The target is a GIY-YIG domain-containing protein from Candidatus Peregrinibacteria.

Target sequence: MLLRKSSCVSIKIAEMTDKKASIQGIYFIRNAKTGEMYVGSAKNIQKRLSAHIIDLVSGTHINPLLQESWEKFGPTSFAFGILEIVHAIEELSDKEISWIVKLDAVNNGFNVKSNQHKFRTHIKINPDTHWELEELELGSMNSTLANLLKYYRKHH

Starting minibinder: EEEEEEEEEQFLLLLNIMSNAIKKLKKAFKKSKKKKKSKKNEKIVSALLEFFSSQGSSGPSFSKYGNDIYKFKKKLEKELKKIMQ

Structure prediction before any mutation:
């Protein structure tokens, strides 16, 4: 059997830059100097991690602990990777929570306590209110509402 | 079981992530009218390239890809300079 290793990276680089398979699963962002981790999940890990990197280099990441760590230690201290590929979308939330607990990413990392078991729900709001929420630029509507509720409970 | 296959997959993941990040920057810089060469944009590009370069040195798994990292970095620098004009 012939082993072909000499050009595998070059061939895969061309395939990845031109066409890519979406990877669904659980990913991490780690400060290698401190060991602190952020754990997340996505239907497309590559796009989600790219968004994280752009937000961090732009100074606009919604997670203040992660942004502060990035600025303090610099881009050279951070690594990204995949913890688990998850083929069934309905398992993403449970597996994300399992990894968050296993890695202690809330207490010794960048994750916040959150409603990781959220089921999809719908609320109807006035268009003006919807526009005002979007103007805050805090990410998704779920992320925006979660942050506003957290702020309200802290101050009231 | 093979550390080499995991290292290769992680390296290819890094390249895909960087390619997507560049596409996002191109879109963001296009929306920014008239101020393409701002100091802020230069810092963003520099930080992104610094992050990518450091992945070759942040662990021994990427040391054998140093030449590939250098070549890809040069492509990214060229592409980012075009959109900064």
């Amino acid at each position: 059997m012939l082993l072909r290793k000499s050009s595998c990276v070059s061939i895969k680089i061309a395939e990845m830059t031109d066409k890519k398979a979406s990877i669904q699963g659980i990913y991490f962002i780690r400060n290698a100097k401190t060991g602190e981790m952020y754990v997340g999940s996505a239907k497309n890990i590559q796009k989600r991690l790219s968004a994280h990197i752009i937000d961090l280099v732009s100074g606009t990441h919604i997670n203040p602990l992660l942004q502060e760590s990035w600025e303090k230690f610099g881009p050279t201290s951070f690594a990204f990777g995949i913890l688990e590929i998850v083929h069934a979308i309905e398992e993403l939330s449970d597996k994300e929570i399992s990894w968050i607990v296993k890695l202690d990413a809330v207490n010794n990392g960048f994750n916040v306590k959150s409603n990781q078991h959220k089921f999809r729900t719908h609320i109807k709001i006035n268009p003006d209110t919807h526009w005002e929420l979007e103007e805050l630029e805090l990410g998704s509507m779920n992320s925006t509402l979660a942050n506003l509720l957290k702020y309200y409970r802290k101050h009231h | 079981e093979e550390e080499e296959e995991e290292e290769e997959e992680q390296f290819l993941l890094l390249l895909n992530i960087m390619s997507n990040a560049i596409k996002k920057l191109k879109k963001a810089f296009k929306k920014s009218k008239k101020k393409k060469k701002s100091k802020k944009n230069e810092k963003i590009v520099s930080a992104l390239l610094e992050f990518f370069s450091s992945q070759g040195s942040s662990g021994p798994s990427f040391s054998k890809y140093g030449n590939d990292i250098y070549k890809f970095k040069k492509k990214l620098e060229k592409e980012l300079k075009k959109i900064m004009q």

All structures and effects on binding described here are computational predictions, not measurements.

The first round gives the starting binder, the initial template, serine in place of Glu4, lysine in place of Ile17 and methionine in place of Leu25. Predicted affinity decreases sharply, and no reliable pose emerges. Glu4 has no steady contact, but Ile17 rests on target Leu49 and Ser50, and Leu25 on target Ile54. A charge at 17 plausibly suits this largely nonpolar surface poorly.

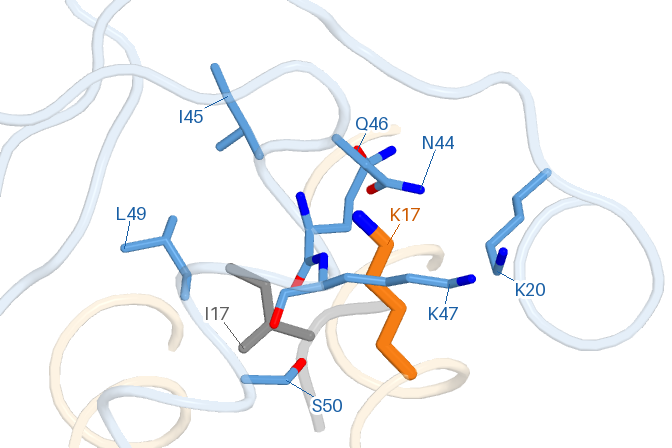
Lysine in place of Ile17, overlaid on the earlier pose near target Leu49 and Ser50, with the old side chain gray, the new orange and target residues blue. Each close-up shows one of several predicted models, with close polar atoms joined by dashes; the text counts only contacts that most of the models share.

Glutamine in place of Leu14 and methionine in place of Phe51 are strongly disfavored by the calculation, again without a dependable pose. Leu14 has no regular partner, whereas Phe51 sits among target Ile53, Trp70, Pro75, Phe78 and Phe80. Flexible methionine may be a poor substitute for a ring in this aromatic pocket.

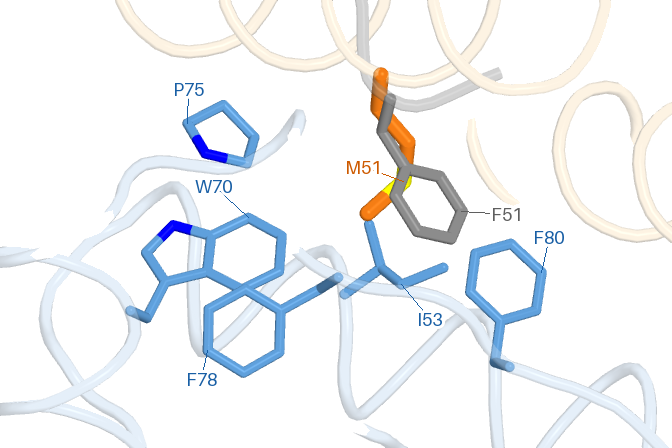
Methionine in place of Phe51, with target Trp70, Phe78 and Phe80.

With aspartate in place of Glu8, lysine in place of Leu12 and tyrosine in place of Asn20, predicted binding is essentially unchanged. The pose shifts, and positions 8 and 12 lose their salt bridge and packing with target Lys12. Tyr20 may compensate by lying against target Lys20, Gln46 and Lys47 and hydrogen bonding to target Asn44. The template stays.

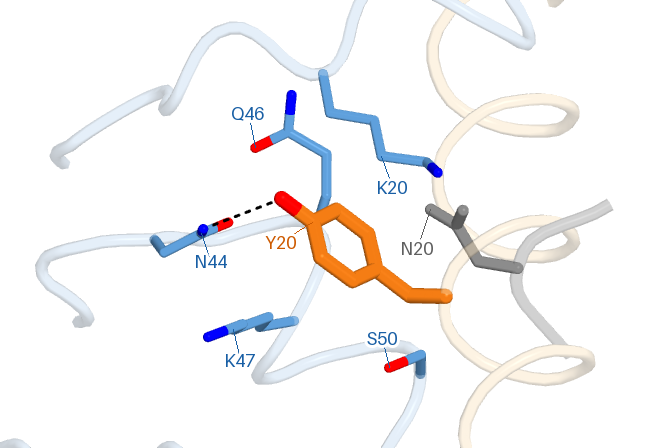
Tyrosine in place of Asn20, near target Lys20, Asn44, Gln46 and Lys47.

Round four introduces phenylalanine in place of Glu9, valine in place of Ile17 and aspartate in place of Asn20, which together are predicted to stabilize the complex. In a shifted pose, previously unengaged position 9 covers target Met16, Ile23 and Ile82. Val17 keeps target Leu49 and Ser50 and adds Gln46 and Phe80, while Asp20 turns a glancing contact with target Ser50 into a hydrogen bond. These gains apparently outweigh the loss of Glu8's salt bridge. All three replacements enter the template.

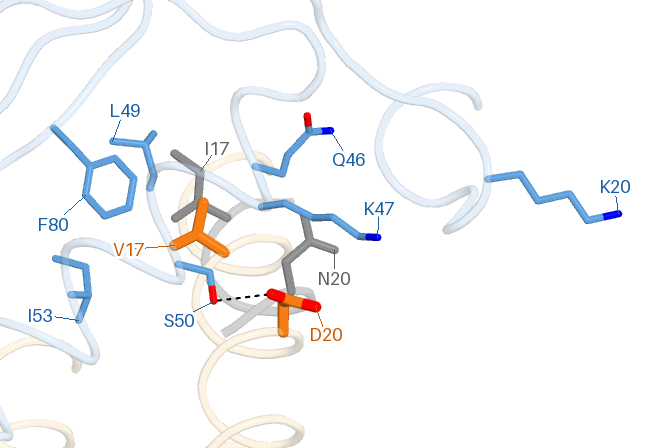
Valine in place of Ile17 and aspartate in place of Asn20, near target Leu49, Ser50 and Phe80.

A variant with phenylalanine in place of Asn16, serine in place of Asp20 and leucine in place of Ala21 is expected to be a much weaker binder. Hydrogen bonds to the target's Met16 backbone and Ser50 disappear. Leu21 touches more of the target helix around Ile54, but its bulk may force the accompanying shift, in which Leu13 and Val17 leave target Phe80.

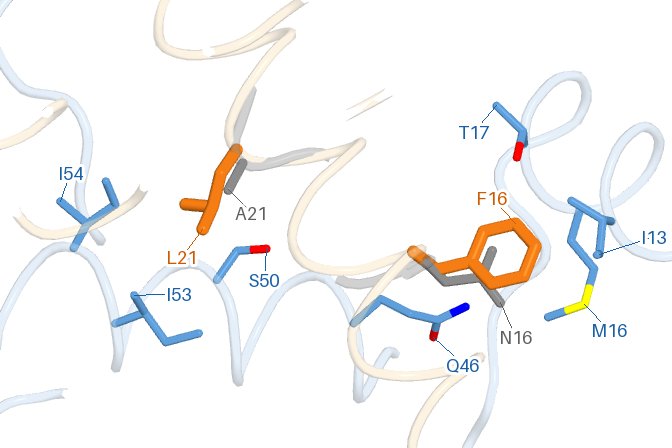
Phenylalanine in place of Asn16 and leucine in place of Ala21, near target Met16 and Ile54, with the old binder overlaid on the new pose.

Next come serine in place of Val17, tyrosine in place of Glu50 and methionine in place of Tyr65, and predicted binding is far weaker. Ser17 hydrogen bonds to the target's Gln46 backbone but gives up target Ser50 and Phe80, suggesting that nonpolar packing matters more here. Tyr50 loses target Thr76, while Met65 gains target Ile13.

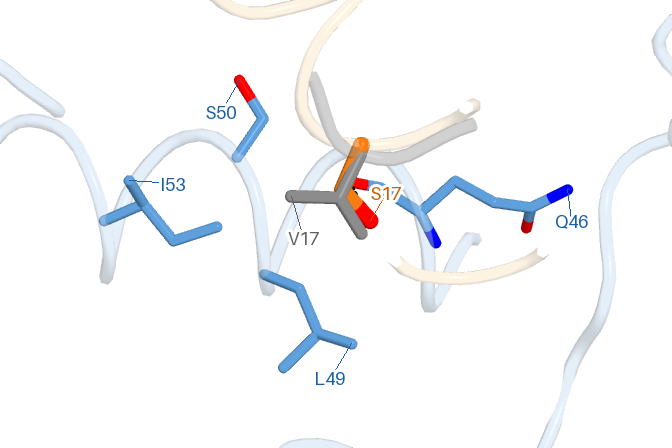
Serine in place of Val17, near target Gln46 and Leu49, with the old binder overlaid on the new pose.

Methionine in place of Phe9, isoleucine in place of Leu13 and aspartate in place of Leu14 are predicted to destabilize the complex. Met9 holds none of the ring's contacts, Ile13 keeps target Ile82 and gains Ile23 but loses Met16, Phe80 and Gly81, and Asp14 only grazes target Phe80. Reduced hydrophobic coverage is the likely cost.

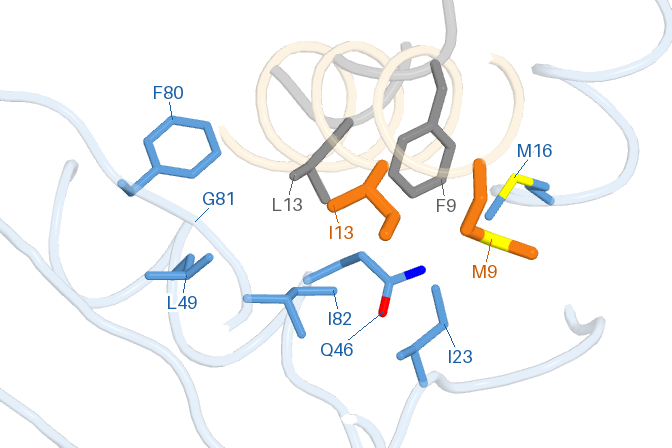
Isoleucine in place of Leu13 and methionine in place of Phe9, near target Met16, Ile23 and Ile82.

Phenylalanine in place of Leu13 and serine in place of Asn16 leave predicted affinity about level. Phe13 reaches further, to target Ile23, Ile45, Gln46 and Leu49, while Ser16 lacks the hydrogen bond to the target's Met16 backbone. The effects may cancel, and neither replacement is kept.

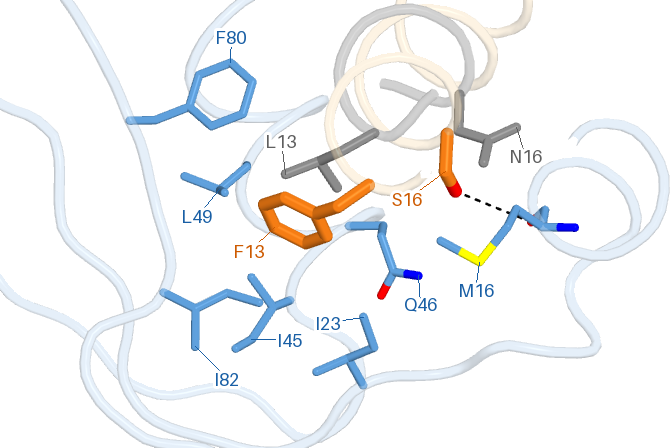
Phenylalanine in place of Leu13 and serine in place of Asn16, near target Met16, Ile45 and Leu49.

Round nine tests histidine in place of Leu13 and aspartate in place of Lys24, with no clear preference from the calculation. His13 packs against target Ile45 and Ile82. Asp24 loses the lysine's hydrogen bonds to target Lys47 and Ser50, but new ones elsewhere, to target Gln46 and Ile82, may compensate. The template stands.

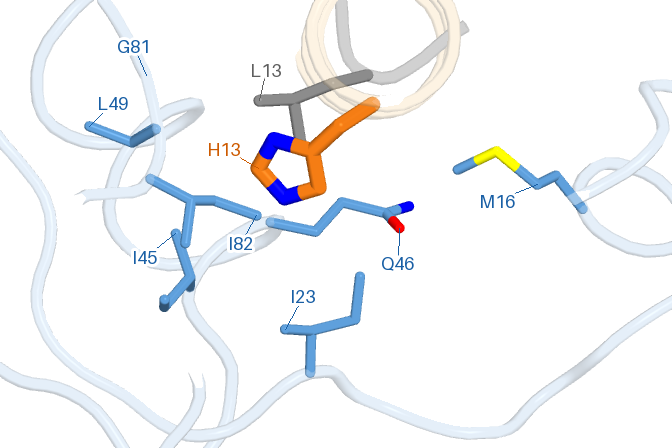
Histidine in place of Leu13, near target Ile45 and Ile82.

With valine in place of Phe9, glutamate in place of Ala21 and leucine in place of Ile44, predicted affinity decreases steeply and the binder cannot be placed reliably. Valine is probably too short to cover the ring's patch, and glutamate brings charge toward target Ile54. The template's Ile44 contact with target Val57 and Ser58 may also suffer.

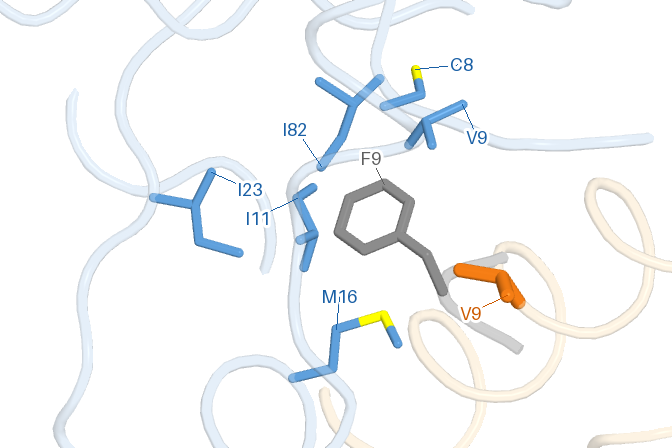
Valine in place of Phe9, with target Met16, Ile23 and Ile82.

Glutamate in place of Asp20 and arginine in place of Ala47 make little difference to predicted binding. Arg47 keeps target Val57, adds Pro75 and forms a salt bridge with target Glu71, while the longer acid at 20 loses its hydrogen bond to target Ser50. This apparently even trade is not adopted.

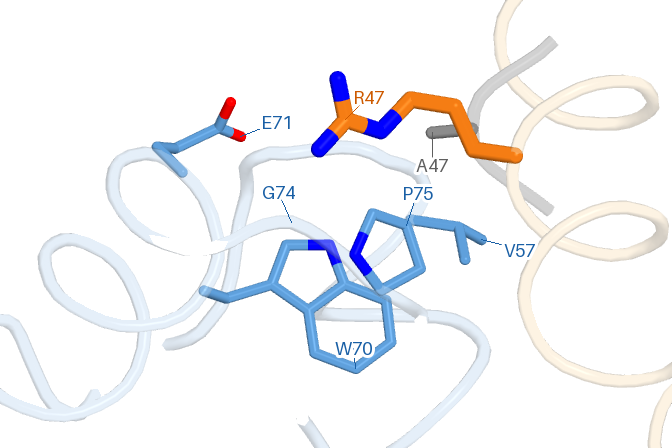
Arginine in place of Ala47, near target Val57, Glu71 and Pro75.

The combination of tyrosine in place of Phe9, aspartate in place of Glu50 and tyrosine in place of Phe51 is disfavored by the calculation. Tyr9 retains only target Ile82, the shorter Asp50 leaves target Pro75 and Thr76, and Tyr51 loses target Phe78. Both nonpolar sites may accommodate an added hydroxyl poorly.

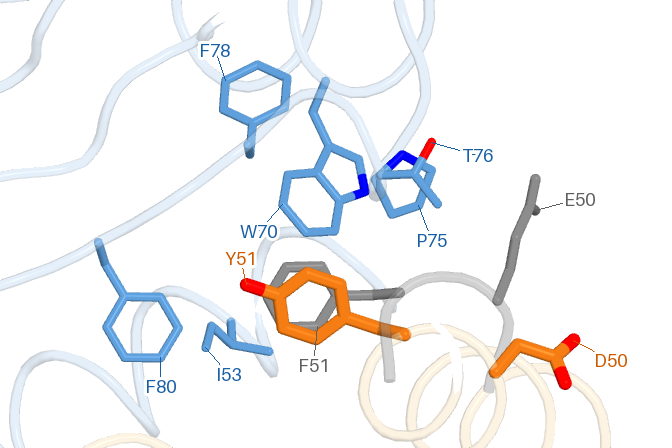
Tyrosine in place of Phe51 and aspartate in place of Glu50, near target Pro75, Thr76 and Phe78.

Glutamate in place of Gln10, arginine in place of Phe51 and methionine in place of Gln55 are predicted to destabilize the complex severely. Glu10 and Met55 have no steady contacts. Arg51 takes over Gln55's hydrogen bond to the target's Phe78 backbone but packs only against target Pro75, probably a poor exchange for filling the pocket.

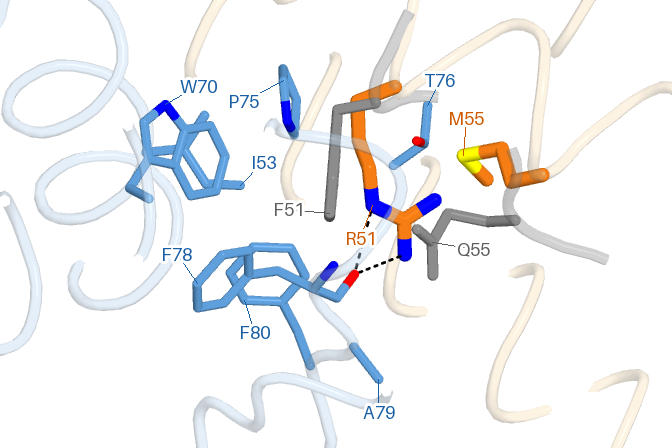
Arginine in place of Phe51 and methionine in place of Gln55, near target Pro75 and Phe78.

In round fourteen, arginine in place of Leu25 and methionine in place of Ile44 make predicted binding much weaker. Met44 preserves the contacts with target Val57 and Ser58, while Arg25 merely brushes target Ile54. Losing nonpolar cover there may contribute, though the contacts hardly explain so large a drop.

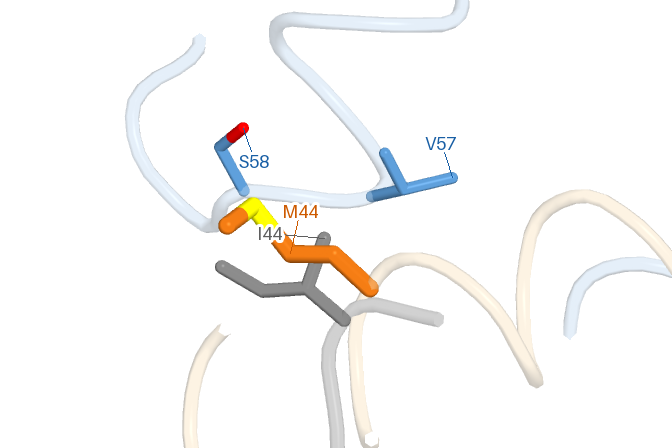
Methionine in place of Ile44, beside target Val57 and Ser58.

Tyrosine in place of Leu14, tyrosine in place of Phe51 and leucine in place of Tyr65 yield what is expected to be a weaker binder. Tyr14 still meets target Phe80, and Leu65 scarcely reaches target Ile13. Tyr51 hydrogen bonds to the target's Phe78 backbone but stops packing against that residue and Trp70, while Glu50 loses its contacts. The hydroxyl again seems to unsettle the pocket.

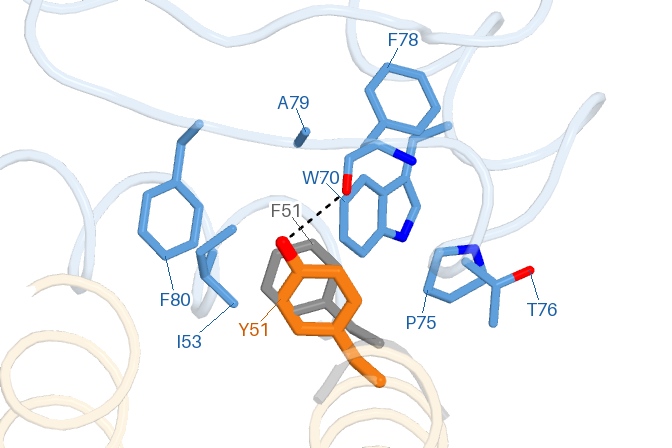
Tyrosine in place of Phe51, with target Trp70, Phe78 and Phe80.

Given arginine in place of Glu5, valine in place of Ala47 and phenylalanine in place of Gln55, predicted affinity holds steady. Position 5 is barely involved either way. Val47 extends to target Trp70 and Pro75, and Phe55 trades a hydrogen bond for packing on target Ala79 and Phe80. The pocket's rim appears tolerant, and the template is retained.

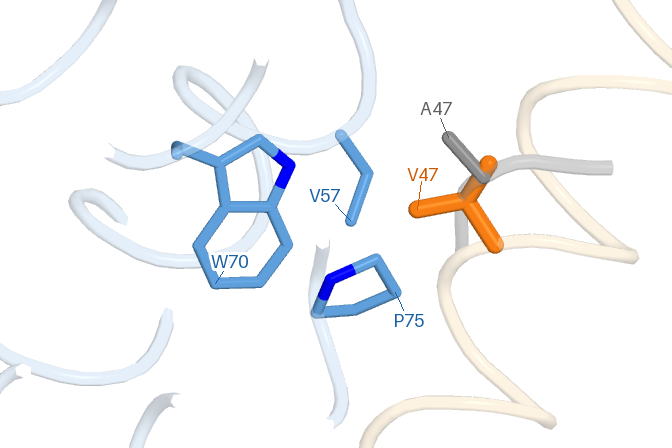
Valine in place of Ala47, near target Val57, Trp70 and Pro75.

Round seventeen brings tryptophan in place of Asp20, methionine in place of Leu25 and isoleucine in place of Phe51, and predicted affinity decreases. Trp20 lies on target Gln46 and Lys47 without bonding to Ser50, and Met25 hardly touches target Ile54. Ile51 reaches only target Trp70 and Pro75, apparently underfilling the pocket.

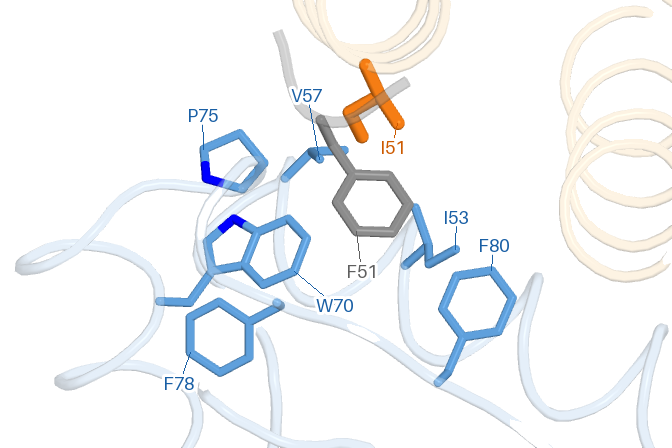
Isoleucine in place of Phe51, with target Ile53, Trp70, Pro75 and Phe80.

Leucine in place of Phe52 and arginine in place of Ser58 are favored by the calculation. Neither binder position steadily contacts the target before or after, so the effect is presumably indirect. Elsewhere, Gln10 gains packing on target Gly81 and a hydrogen bond to the target's Ile82 backbone, while Leu13 exchanges target Phe80 for Gln46. Both replacements are kept.

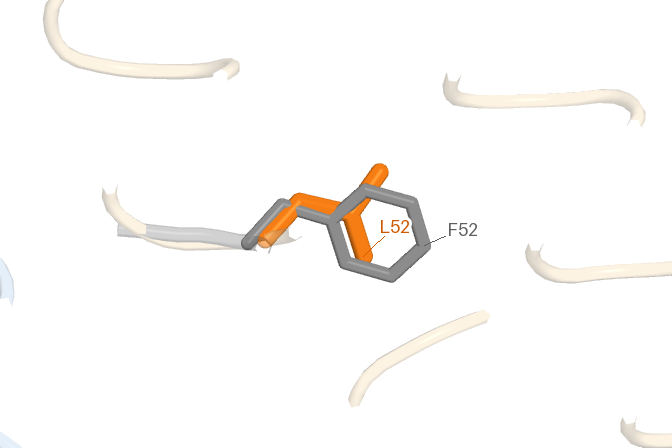
Leucine in place of Phe52, with no target residue close enough to draw.

This last template is the best design, combining Phe9, Val17, Asp20, Leu52 and Arg58. Its interface is modelled with confidence, and it is expected to be a much stronger binder than the start.

Final sequence: EEEEEEEEFQFLLLLNVMSDAIKKLKKAFKKSKKKKKSKKNEKIVSALLEFLSSQGSRGPSFSKYGNDIYKFKKKLEKELKKIMQ

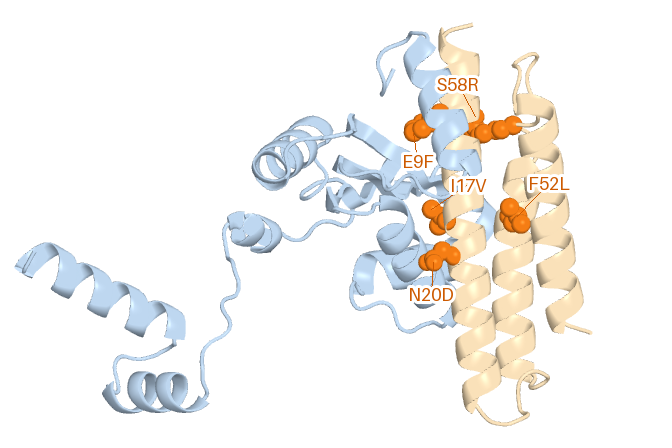
The final complex, with the target pale blue, the binder pale orange and side chains that differ from the start as orange spheres.

The predictions favor two phenylalanine anchors on the binder: Phe9 over target Met16, Ile23 and Ile82, and Phe51 in the pocket lined by target Trp70, Phe78 and Phe80. Between them, they favor nonpolar Leu14 and Val17 against target Phe80, small Ala21 and Leu25 against target Ile54, and Ile44 against target Val57. Polar support comes from Gln10 and Gln55, which bond to the target backbone, and from Asp20 and Lys24 at target Lys47 and Ser50. Binder positions 13, 20, 47 and 55 accept some variety.

Because replacements were always combined, individual contributions remain inferences. Still, the predictions argue against exchanging either anchor, even for tyrosine, against polar or charged side chains at 14, 17 and 25, and against enlarging Ala21.